The starting design is a 69-residue helical minibinder that lays its second and third helices against its target, a mycothiol-dependent maleylpyruvate isomerase metal-binding domain-containing protein from Pseudonocardiaceae. Every structure and every effect on binding described here comes from computation, not experiment.

Target sequence: MPVRNLSVMTTTALDVRRTFNVTQETRFHFNGWFSKRKHVVDHVMAHTTDTVLRLAPEEVVDACLSTPGAGPPPDVVDIREWRPEFAFTHVAHHVVETLGRLPGWDEFREFCETDDRTRSMLWTPAQEAIADARADKAQARDAMRRKVLADFTAFLRDTYVVAELRRNGLDVRVHPLADVVFQVDAWVERLILNPRGGAQRSEALLVHAMPPFFFHDLGFTESEHVGGVPLPTRAQLGRAVRSLRAILYPR

Starting binder: GLDPRQRELRAEYRRLAEEYDRLLPPEQKGFGRRFERRVERVLAHPNFTEADTEFAIRHARALIAEVLE

Here is the predicted structure of the unmutated complex.
Amino acid sequence: MPVRNLSVMTTTALDVRRTFNVTQETRFHFNGWFSKRKHVVDHVMAHTTDTVLRLAPEEVVDACLSTPGAGPPPDVVDIREWRPEFAFTHVAHHVVETLGRLPGWDEFREFCETDDRTRSMLWTPAQEAIADARADKAQARDAMRRKVLADFTAFLRDTYVVAELRRNGLDVRVHPLADVVFQVDAWVERLILNPRGGAQRSEALLVHAMPPFFFHDLGFTESEHVGGVPLPTRAQLGRAVRSLRAILYPR
Amino acid sequence: GLDPRQRELRAEYRRLAEEYDRLLPPEQKGFGRRFERRVERVLAHPNFTEADTEFAIRHARALIAEVLE
Repeated sequence: MPVRNLSVMTTTALDVRRTFNVTQETRFHFNGWFSKRKHVVDHVMAHTTDTVLRLAPEEVVDACLSTPGAGPPPDVVDIREWRPEFAFTHVAHHVVETLGRLPGWDEFREFCETDDRTRSMLWTPAQEAIADARADKAQARDAMRRKVLADFTAFLRDTYVVAELRRNGLDVRVHPLADVVFQVDAWVERLILNPRGGAQRSEALLVHAMPPFFFHDLGFTESEHVGGVPLPTRAQLGRAVRSLRAILYPR
Repeated sequence: GLDPRQRELRAEYRRLAEEYDRLLPPEQKGFGRRFERRVERVLAHPNFTEADTEFAIRHARALIAEVLE
């Protein structure tokens, strides 16, 4: 089957609104979110996903190889339950678009500590959470490192899936607004993808949309570690590509 | 009433619901009913086109194939 040419390489917040802000439920949810934390809203609404959509799978593999395993979930309650003002996925997208490439863990961490914007989005609030935690401060710092590293490995896994699907001609889109407000991790046209498995909460928001959305589990039940990152197997990715192409591009 | 392709879509979603319920652990019993509720909702909508019906059938079949693997 011929690989379809991808004619649009970017996704804006306007693109996301046009796609998903189409039901009474989504309008109510978006308006509520839009009326809050103005500095967060402005940053999300200004975001354009470009670099993430251009990554080759090999670039993501390189980042994975230089990323350690996250280890067990944080055992410090105040860190586990900490909810930063900027969602991690949004911070990760911001870093990638600012750098114009995908960093490994050490570079990501250093950039978050030194870049003024990223530091205010993640590093500074994380340090405040550590200081405020009702736990030994060494334990709180380690818990935060594990939490952020786990989020980073999840971002690498999701980015790898996007890169592989896009290399196979599927116009997979991602954007922080879709994630934060509409609970959509990735999509192709009207097909909402769940790369990590589990519950897809966007269904409740989008079930009444017309034309309808369809909710697709990618079936990634196994993983192979590349560096510290659990990635879907080649066989699972191949199956996902075949299934998605059969749905989207029937002969 | 429903045309033959709409009936086929309903049948595929019922099959999908049955396969999910057969394979899910007891605490998740009934999860497959969400597929039946979804198909009834879309089939009732006047703007659900023949092309939408065909897309939905292909999607349901792909999900059934994934569950059976």

On binder helix 3, Phe55, Ala56 and His59 cover a largely hydrophobic target patch formed by Leu191, Phe214 and Ile247, while Glu66 and Glu69 reach the target's Ser243 and Arg239. Helix 2 brings arginines toward target Glu203 and His208, and the connecting loop rests on target Met210 and Pro212. Throughout, residues numbered up to 69 are the binder's, and those from 190 upward are the target's.

## Trial 1: H59Q

H59Q is predicted to strengthen binding greatly. The histidine sits among target Leu191, Phe214 and Ile247 and hydrogen-bonds to His216. Glutamine keeps the His216 bond and Ile247 contact, and adds a hydrogen bond to the Phe215 backbone; its flexible amide probably suits this strand better than a rigid ring. Nearby, binder Arg34 switches its salt bridge from Glu203 to Asp217, and Arg38 settles against Glu203. This variant becomes the baseline.

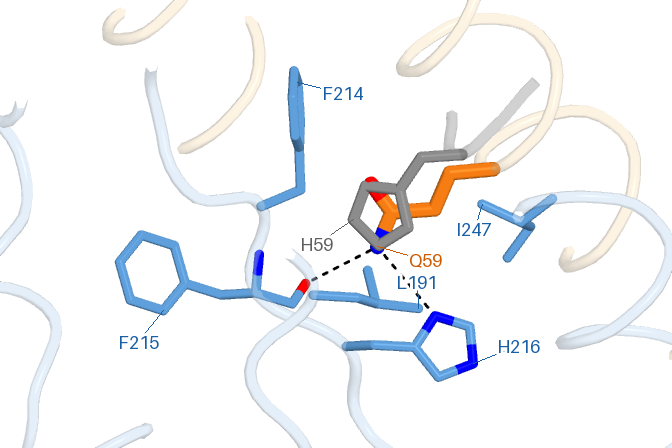
H59Q, with the old side chain in gray, the new one in orange, and target Leu191, Phe214, Phe215, His216 and Ile247 in blue. Throughout, dashed lines are the polar contacts of just the one model drawn; the text goes by what most predictions agree on, which may be fewer bonds.

## Trial 2: A56G

With A56G, predicted binding is weaker. The alanine methyl rests on target Phe214, which glycine hardly reaches, and binder Phe31 also leaves Asp217. Losing that small hydrophobic contact is a likely cost, as is glycine's tendency to loosen a helix. Alanine stays.

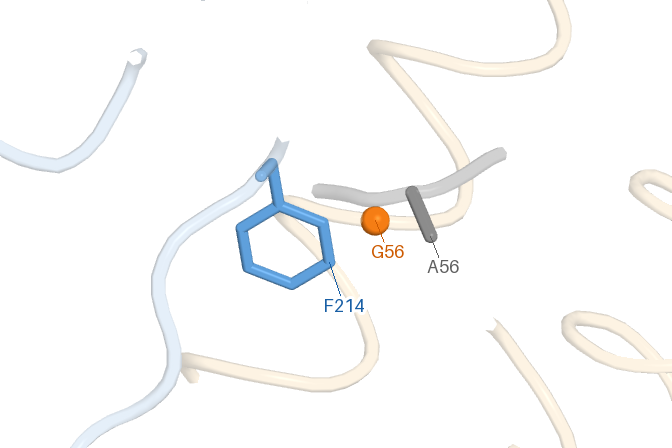
A56G beside target Phe214.

## Trial 3: Q28S, N47L, R58I

Together, Q28S, N47L and R58I are strongly disfavored by the calculation, and the binder cannot be placed reliably. In the baseline, Gln28 touches target Thr221, Asn47 touches Met210, and Arg58 lies against Pro250 while hydrogen-bonding to the Ile247 backbone. An isoleucine side chain cannot make that bond, though either loop change could also be responsible.

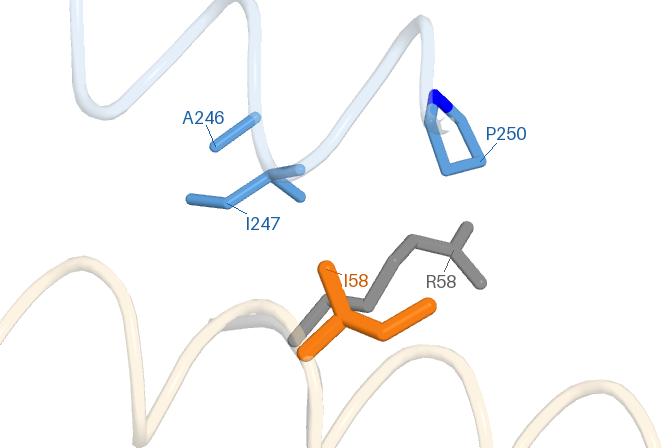
R58I, laid onto the baseline pose, near target Ala246, Ile247 and Pro250.

## Trial 4: D3S

The predicted effect of D3S is neutral. Neither aspartate nor serine makes a lasting target contact from this N-terminal loop, which presumably explains why removing the charge matters so little. The baseline keeps Asp3.

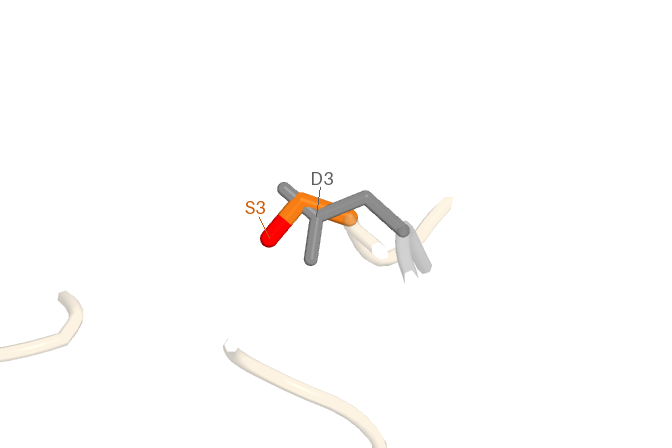
D3S, with no target residue close enough to be drawn.

## Trial 5: L63Q

L63Q is expected to hurt considerably. Leu63, on helix 3, leans against target His216. Glutamine preserves that contact and even adds a hydrogen bond to the Asp217 backbone, so the contacts do not explain the result. Perhaps taking the amide partly out of water costs more than the bond returns.

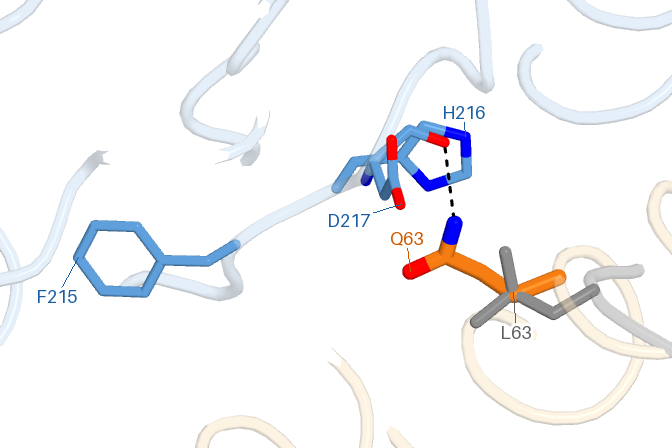
L63Q alongside target Phe215, His216 and Asp217.

## Trial 6: R38D, D52N, R58V

Predicted binding is far weaker with R38D, D52N and R58V, and no dependable arrangement of the complex emerges. Arg38, on helix 2, normally forms salt bridges with target Glu203 and Asp217 and hydrogen-bonds to the Phe215 backbone. An aspartate would plausibly be repelled by those acids. The other changes alter the residues meeting Pro212 and the Ile247 backbone, so the blame may be shared.

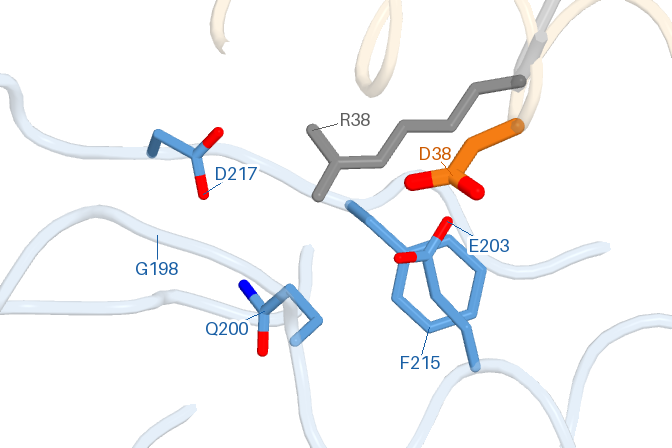
R38D, laid onto the baseline pose, with target Gln200, Glu203, Phe215 and Asp217.

## Trial 7: R38A, F55H, R58F

The combination of R38A, F55H and R58F has a strongly negative predicted effect, again leaving the binder's placement uncertain. Alanine cannot pair with target Glu203 or Asp217, histidine brings polarity to the hydrophobic surface under Phe55, and phenylalanine lacks the donor that Arg58 offers the Ile247 backbone. Any of these could contribute.

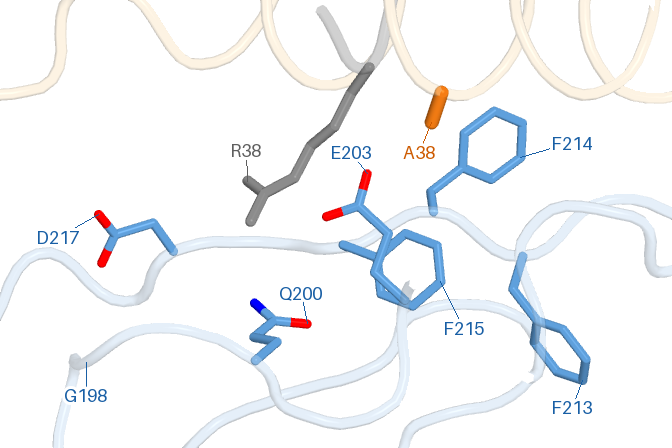
R38A near target Glu203, Phe214, Phe215 and Asp217.

## Trial 8: A62M, L63M, E69D

A62M, L63M and E69D are predicted to weaken binding substantially. Met62 extends alanine's contacts with target Ser243 and Ile247 to Ala246, but Met63 lets go of His216. The shorter Asp69 loses glutamate's salt bridge to Arg242 and only grazes Arg239. Binder Arg34 and Arg38 also lose their pairing with Asp217, and these losses apparently outweigh the added packing.

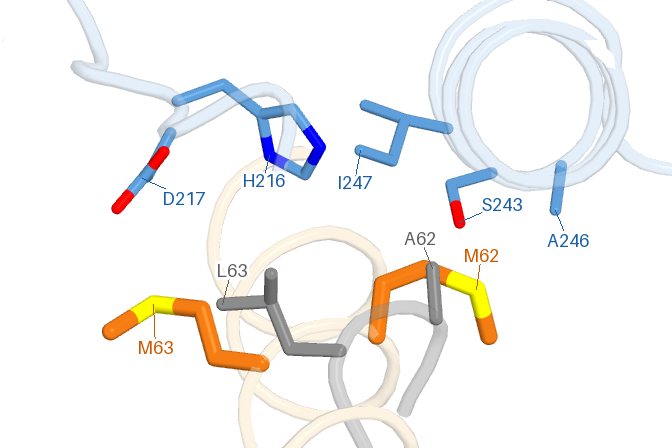
A62M and L63M with target His216, Asp217, Ser243, Ala246 and Ile247.

## Trial 9: R38F

On its own, R38F is disfavored by the calculation. The ring finds target Phe214, but gives up the salt bridges to Glu203 and Asp217 and the hydrogen bond to the Phe215 backbone. This isolated change suggests that a charged donor is worth more here than aromatic packing. The baseline still carries only H59Q.

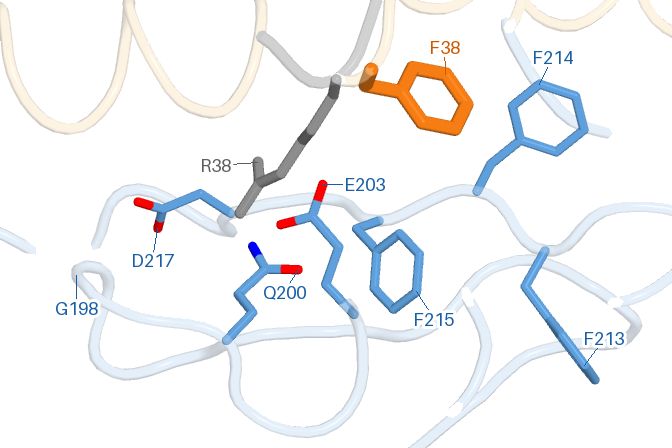
R38F among target Glu203, Phe214, Phe215 and Asp217.

## Trial 10: F31K, F48L, F55L

With F31K, F48L and F55L, predicted binding is stronger. Lys31 gives up phenylalanine's contacts with target Gly197 and Asp217. Leu48 keeps Pro212 but leaves Phe214, and Leu55 keeps Phe214 and Ile247 but leaves Leu191 and Leu248. Elsewhere, binder Val42 now meets Phe214 and His45 meets Pro212, while Leu63 comes off His216. Smaller side chains may let their neighbors settle closer, although no single change can be credited. All three enter the baseline.

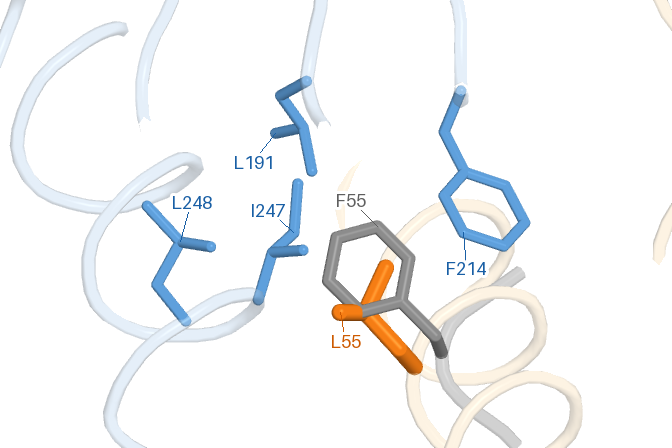
F55L against target Leu191, Phe214, Ile247 and Leu248.

## Trial 11: N47Y, D52I, A62T

Relative to the new baseline, N47Y, D52I and A62T are expected to hurt badly. Tyr47 makes fuller contact with target Met210, and Thr62 keeps alanine's partners. Ile52 spreads across Pro211, Pro212 and Phe214 but forfeits aspartate's salt bridge to Arg190. The links from Arg38 to Asp217, Gln59 to His216 and Glu69 to Arg242 also go. Extra hydrophobic contact seems a poor exchange for this polar network.

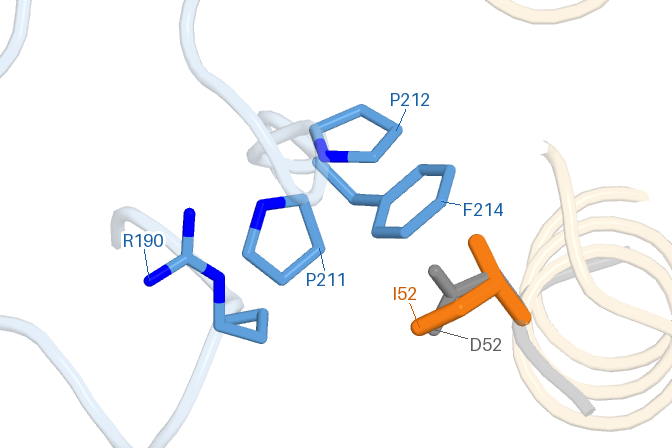
D52I with target Arg190, Pro211, Pro212 and Phe214.

## Trial 12: L48I, A62Y, E69L

The calculation strongly disfavors L48I, A62Y and E69L. Ile48 nearly loses target Pro212, and Leu69 abandons Arg239 and Arg242. Tyr62 reaches beyond alanine's contacts to His216, while Gln59 loses its hydrogen bond there and Arg38 its bridge to Asp217. The large ring may crowd Gln59, but its effect is not isolated.

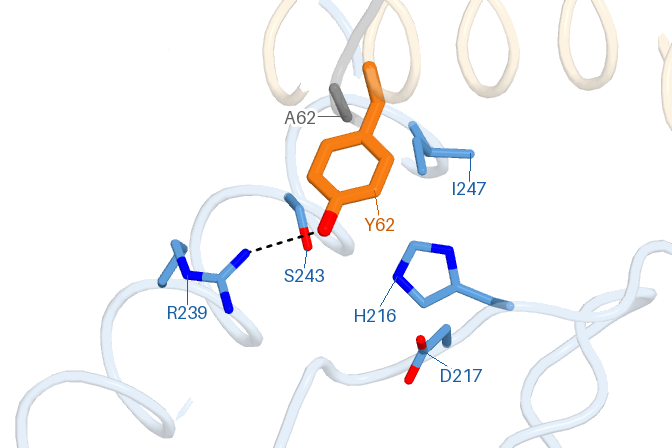
A62Y near target His216, Ser243 and Ile247.

## Trial 13: L55E

L55E is predicted to weaken binding sharply, with no trustworthy model of the bound state. Leu55 lies against target Phe214 and Ile247, in the middle of the interface. Neither can compensate a carboxylate, so the likely penalty is burial of an unpaired charge.

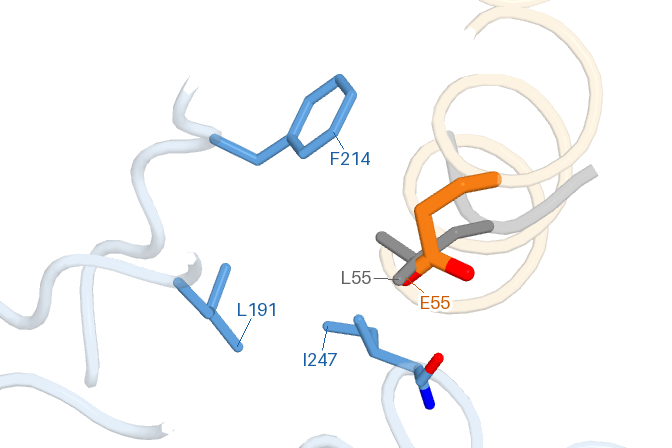
L55E with target Leu191, Phe214 and Ile247.

## Trial 14: D52F, E66Q, E69D

For D52F, E66Q and E69D, the predicted effect is strongly negative. Phe52 touches target Pro211 in place of aspartate's partners, Arg190 and Pro212. Gln66 moves its hydrogen bond from Ser243 to the Asp217 backbone, and Asp69 pairs with Arg239 instead of Arg242. Although binder Lys31 gains a salt bridge to Asp217, Arg38 loses its own, and Arg41 loses its bridge to Glu203. The rearranged network appears to be a poorer fit.

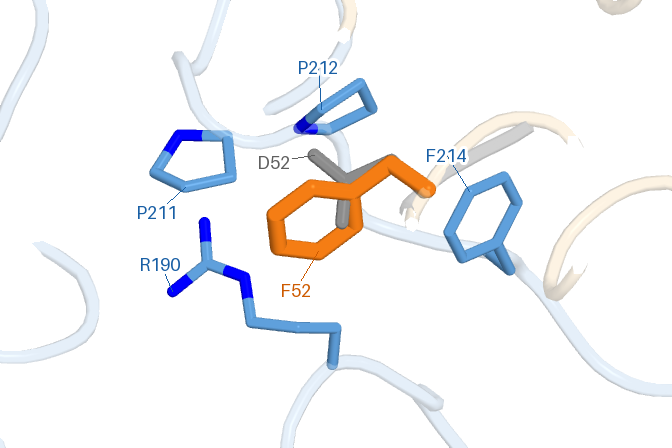
D52F beside target Arg190, Pro211, Pro212 and Phe214.

## Trial 15: R38H, H45S, Q59N

R38H, H45S and Q59N make predicted binding much weaker. His38 still touches target Phe215 but makes none of arginine's salt bridges. Ser45 leaves the target loop, where histidine contacts His208, Met210 and Pro212 and hydrogen-bonds to the Ala209 backbone. Asn59 retains glutamine's hydrogen bonds, which points tentatively to positions 38 and 45.

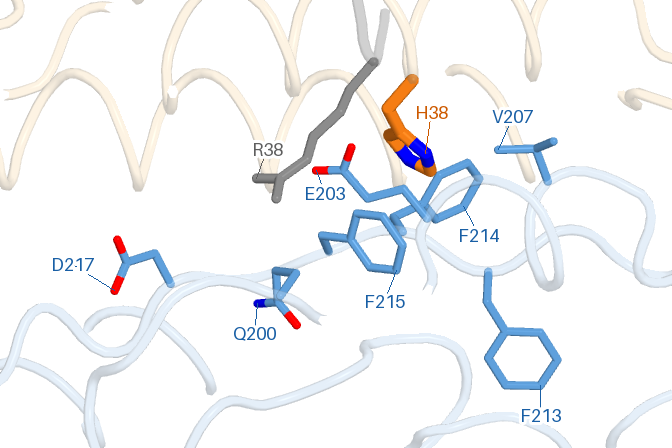
R38H with target Glu203, Val207, Phe215 and Asp217.

## Trial 16: V42Y, H45K, A56M

V42Y, H45K and A56M are expected to hurt. Tyr42 and Met56 both keep contact with target Phe214, and the tyrosine adds a hydrogen bond to the Phe213 backbone. Lys45 bonds to the backbone of Val207 and Ala209 but lacks histidine's packing against His208 and Met210, and Arg38 packs less closely on Glu203. With gains as well as losses, the contacts offer no clear explanation.

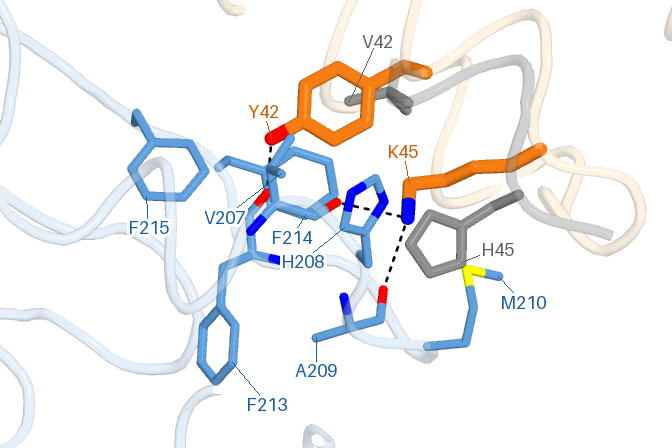
H45K and V42Y near target Val207, His208, Ala209, Met210, Phe213 and Phe214.

## Trial 17: R41I, H45Q, A62L

The set R41I, H45Q and A62L is heavily disfavored by the calculation. Ile41 keeps target Val207 and gains Phe215, but loses the Glu203 salt bridge. Gln45 leaves His208 and Met210 and shifts its backbone hydrogen bond from Ala209 to Phe213. Leu62 keeps alanine's partners, yet Glu66 loses its Ser243 bond and Glu69 both target arginines, perhaps because added bulk displaces the end of helix 3.

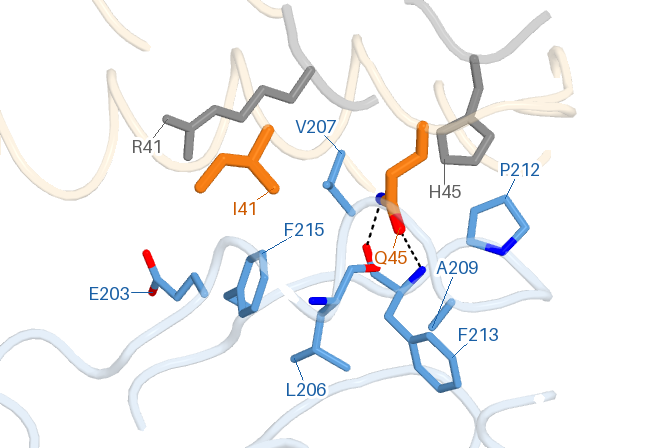
H45Q and R41I with target Glu203, Val207, Ala209, Pro212, Phe213 and Phe215.

## Trial 18: R38V, P46F, Q59Y

Predicted binding is far weaker with R38V, P46F and Q59Y, and the binder shifts on the target. Val38 loses arginine's polar contacts and only brushes target Val207, while Phe46 lacks even proline's faint contact with Met210. Tyr59 keeps the Phe215 backbone bond but not the one to His216. Binder Arg41, Val42 and His45 also lose contacts, suggesting a disturbance well beyond the changed sites.

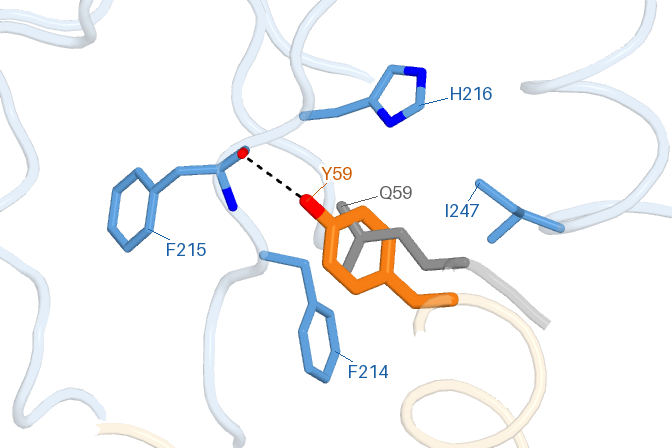
Q59Y against target Phe214, Phe215, His216 and Ile247.

## The best design and what the target favors

The best design comes from trial 10 and carries F31K, F48L, F55L and H59Q. Its interface is modelled with confidence, and its predicted binding is far stronger than the starting design's.

Final binder: GLDPRQRELRAEYRRLAEEYDRLLPPEQKGKGRRFERRVERVLAHPNLTEADTELAIRQARALIAEVLE

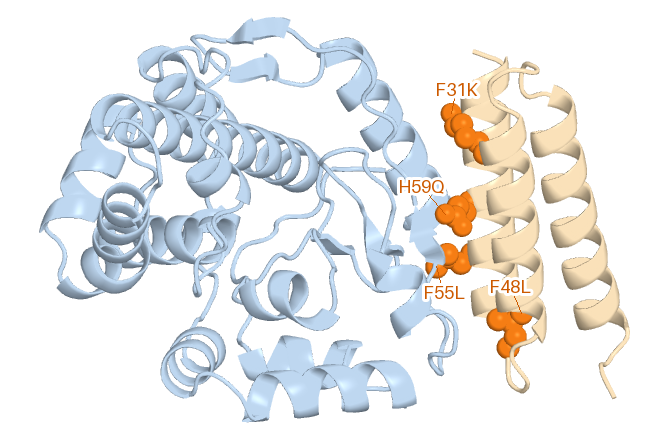
The whole final complex, with the target in pale blue, the binder in pale orange, and side chains that differ from the start as orange spheres.

The predictions favor a compact hydrophobic center, with binder Val42, Leu48, Leu55, Ala56 and Ala62 covering target Pro212, Phe214 and Ile247. Beside it, they favor glutamine at 59, which hydrogen-bonds to His216 and the Phe215 backbone, and arginine at 38, which bridges Glu203 and Asp217. Single changes support the choices at 38, 56 and 59, and argue against glutamate at 55 or glutamine at 63.

Around the rim, where the evidence comes from combined changes, the favored design matches polar partners: binder Arg41 with target Glu203, Asp52 with Arg190, Glu66 with Ser243 and Glu69 with Arg242, while His45 and Arg58 hydrogen-bond to the target backbone. The predictions discourage putting charge in the hydrophobic center, trimming Ala56 to glycine, and accepting bulkier side chains or extra packing at the expense of the surrounding salt bridges.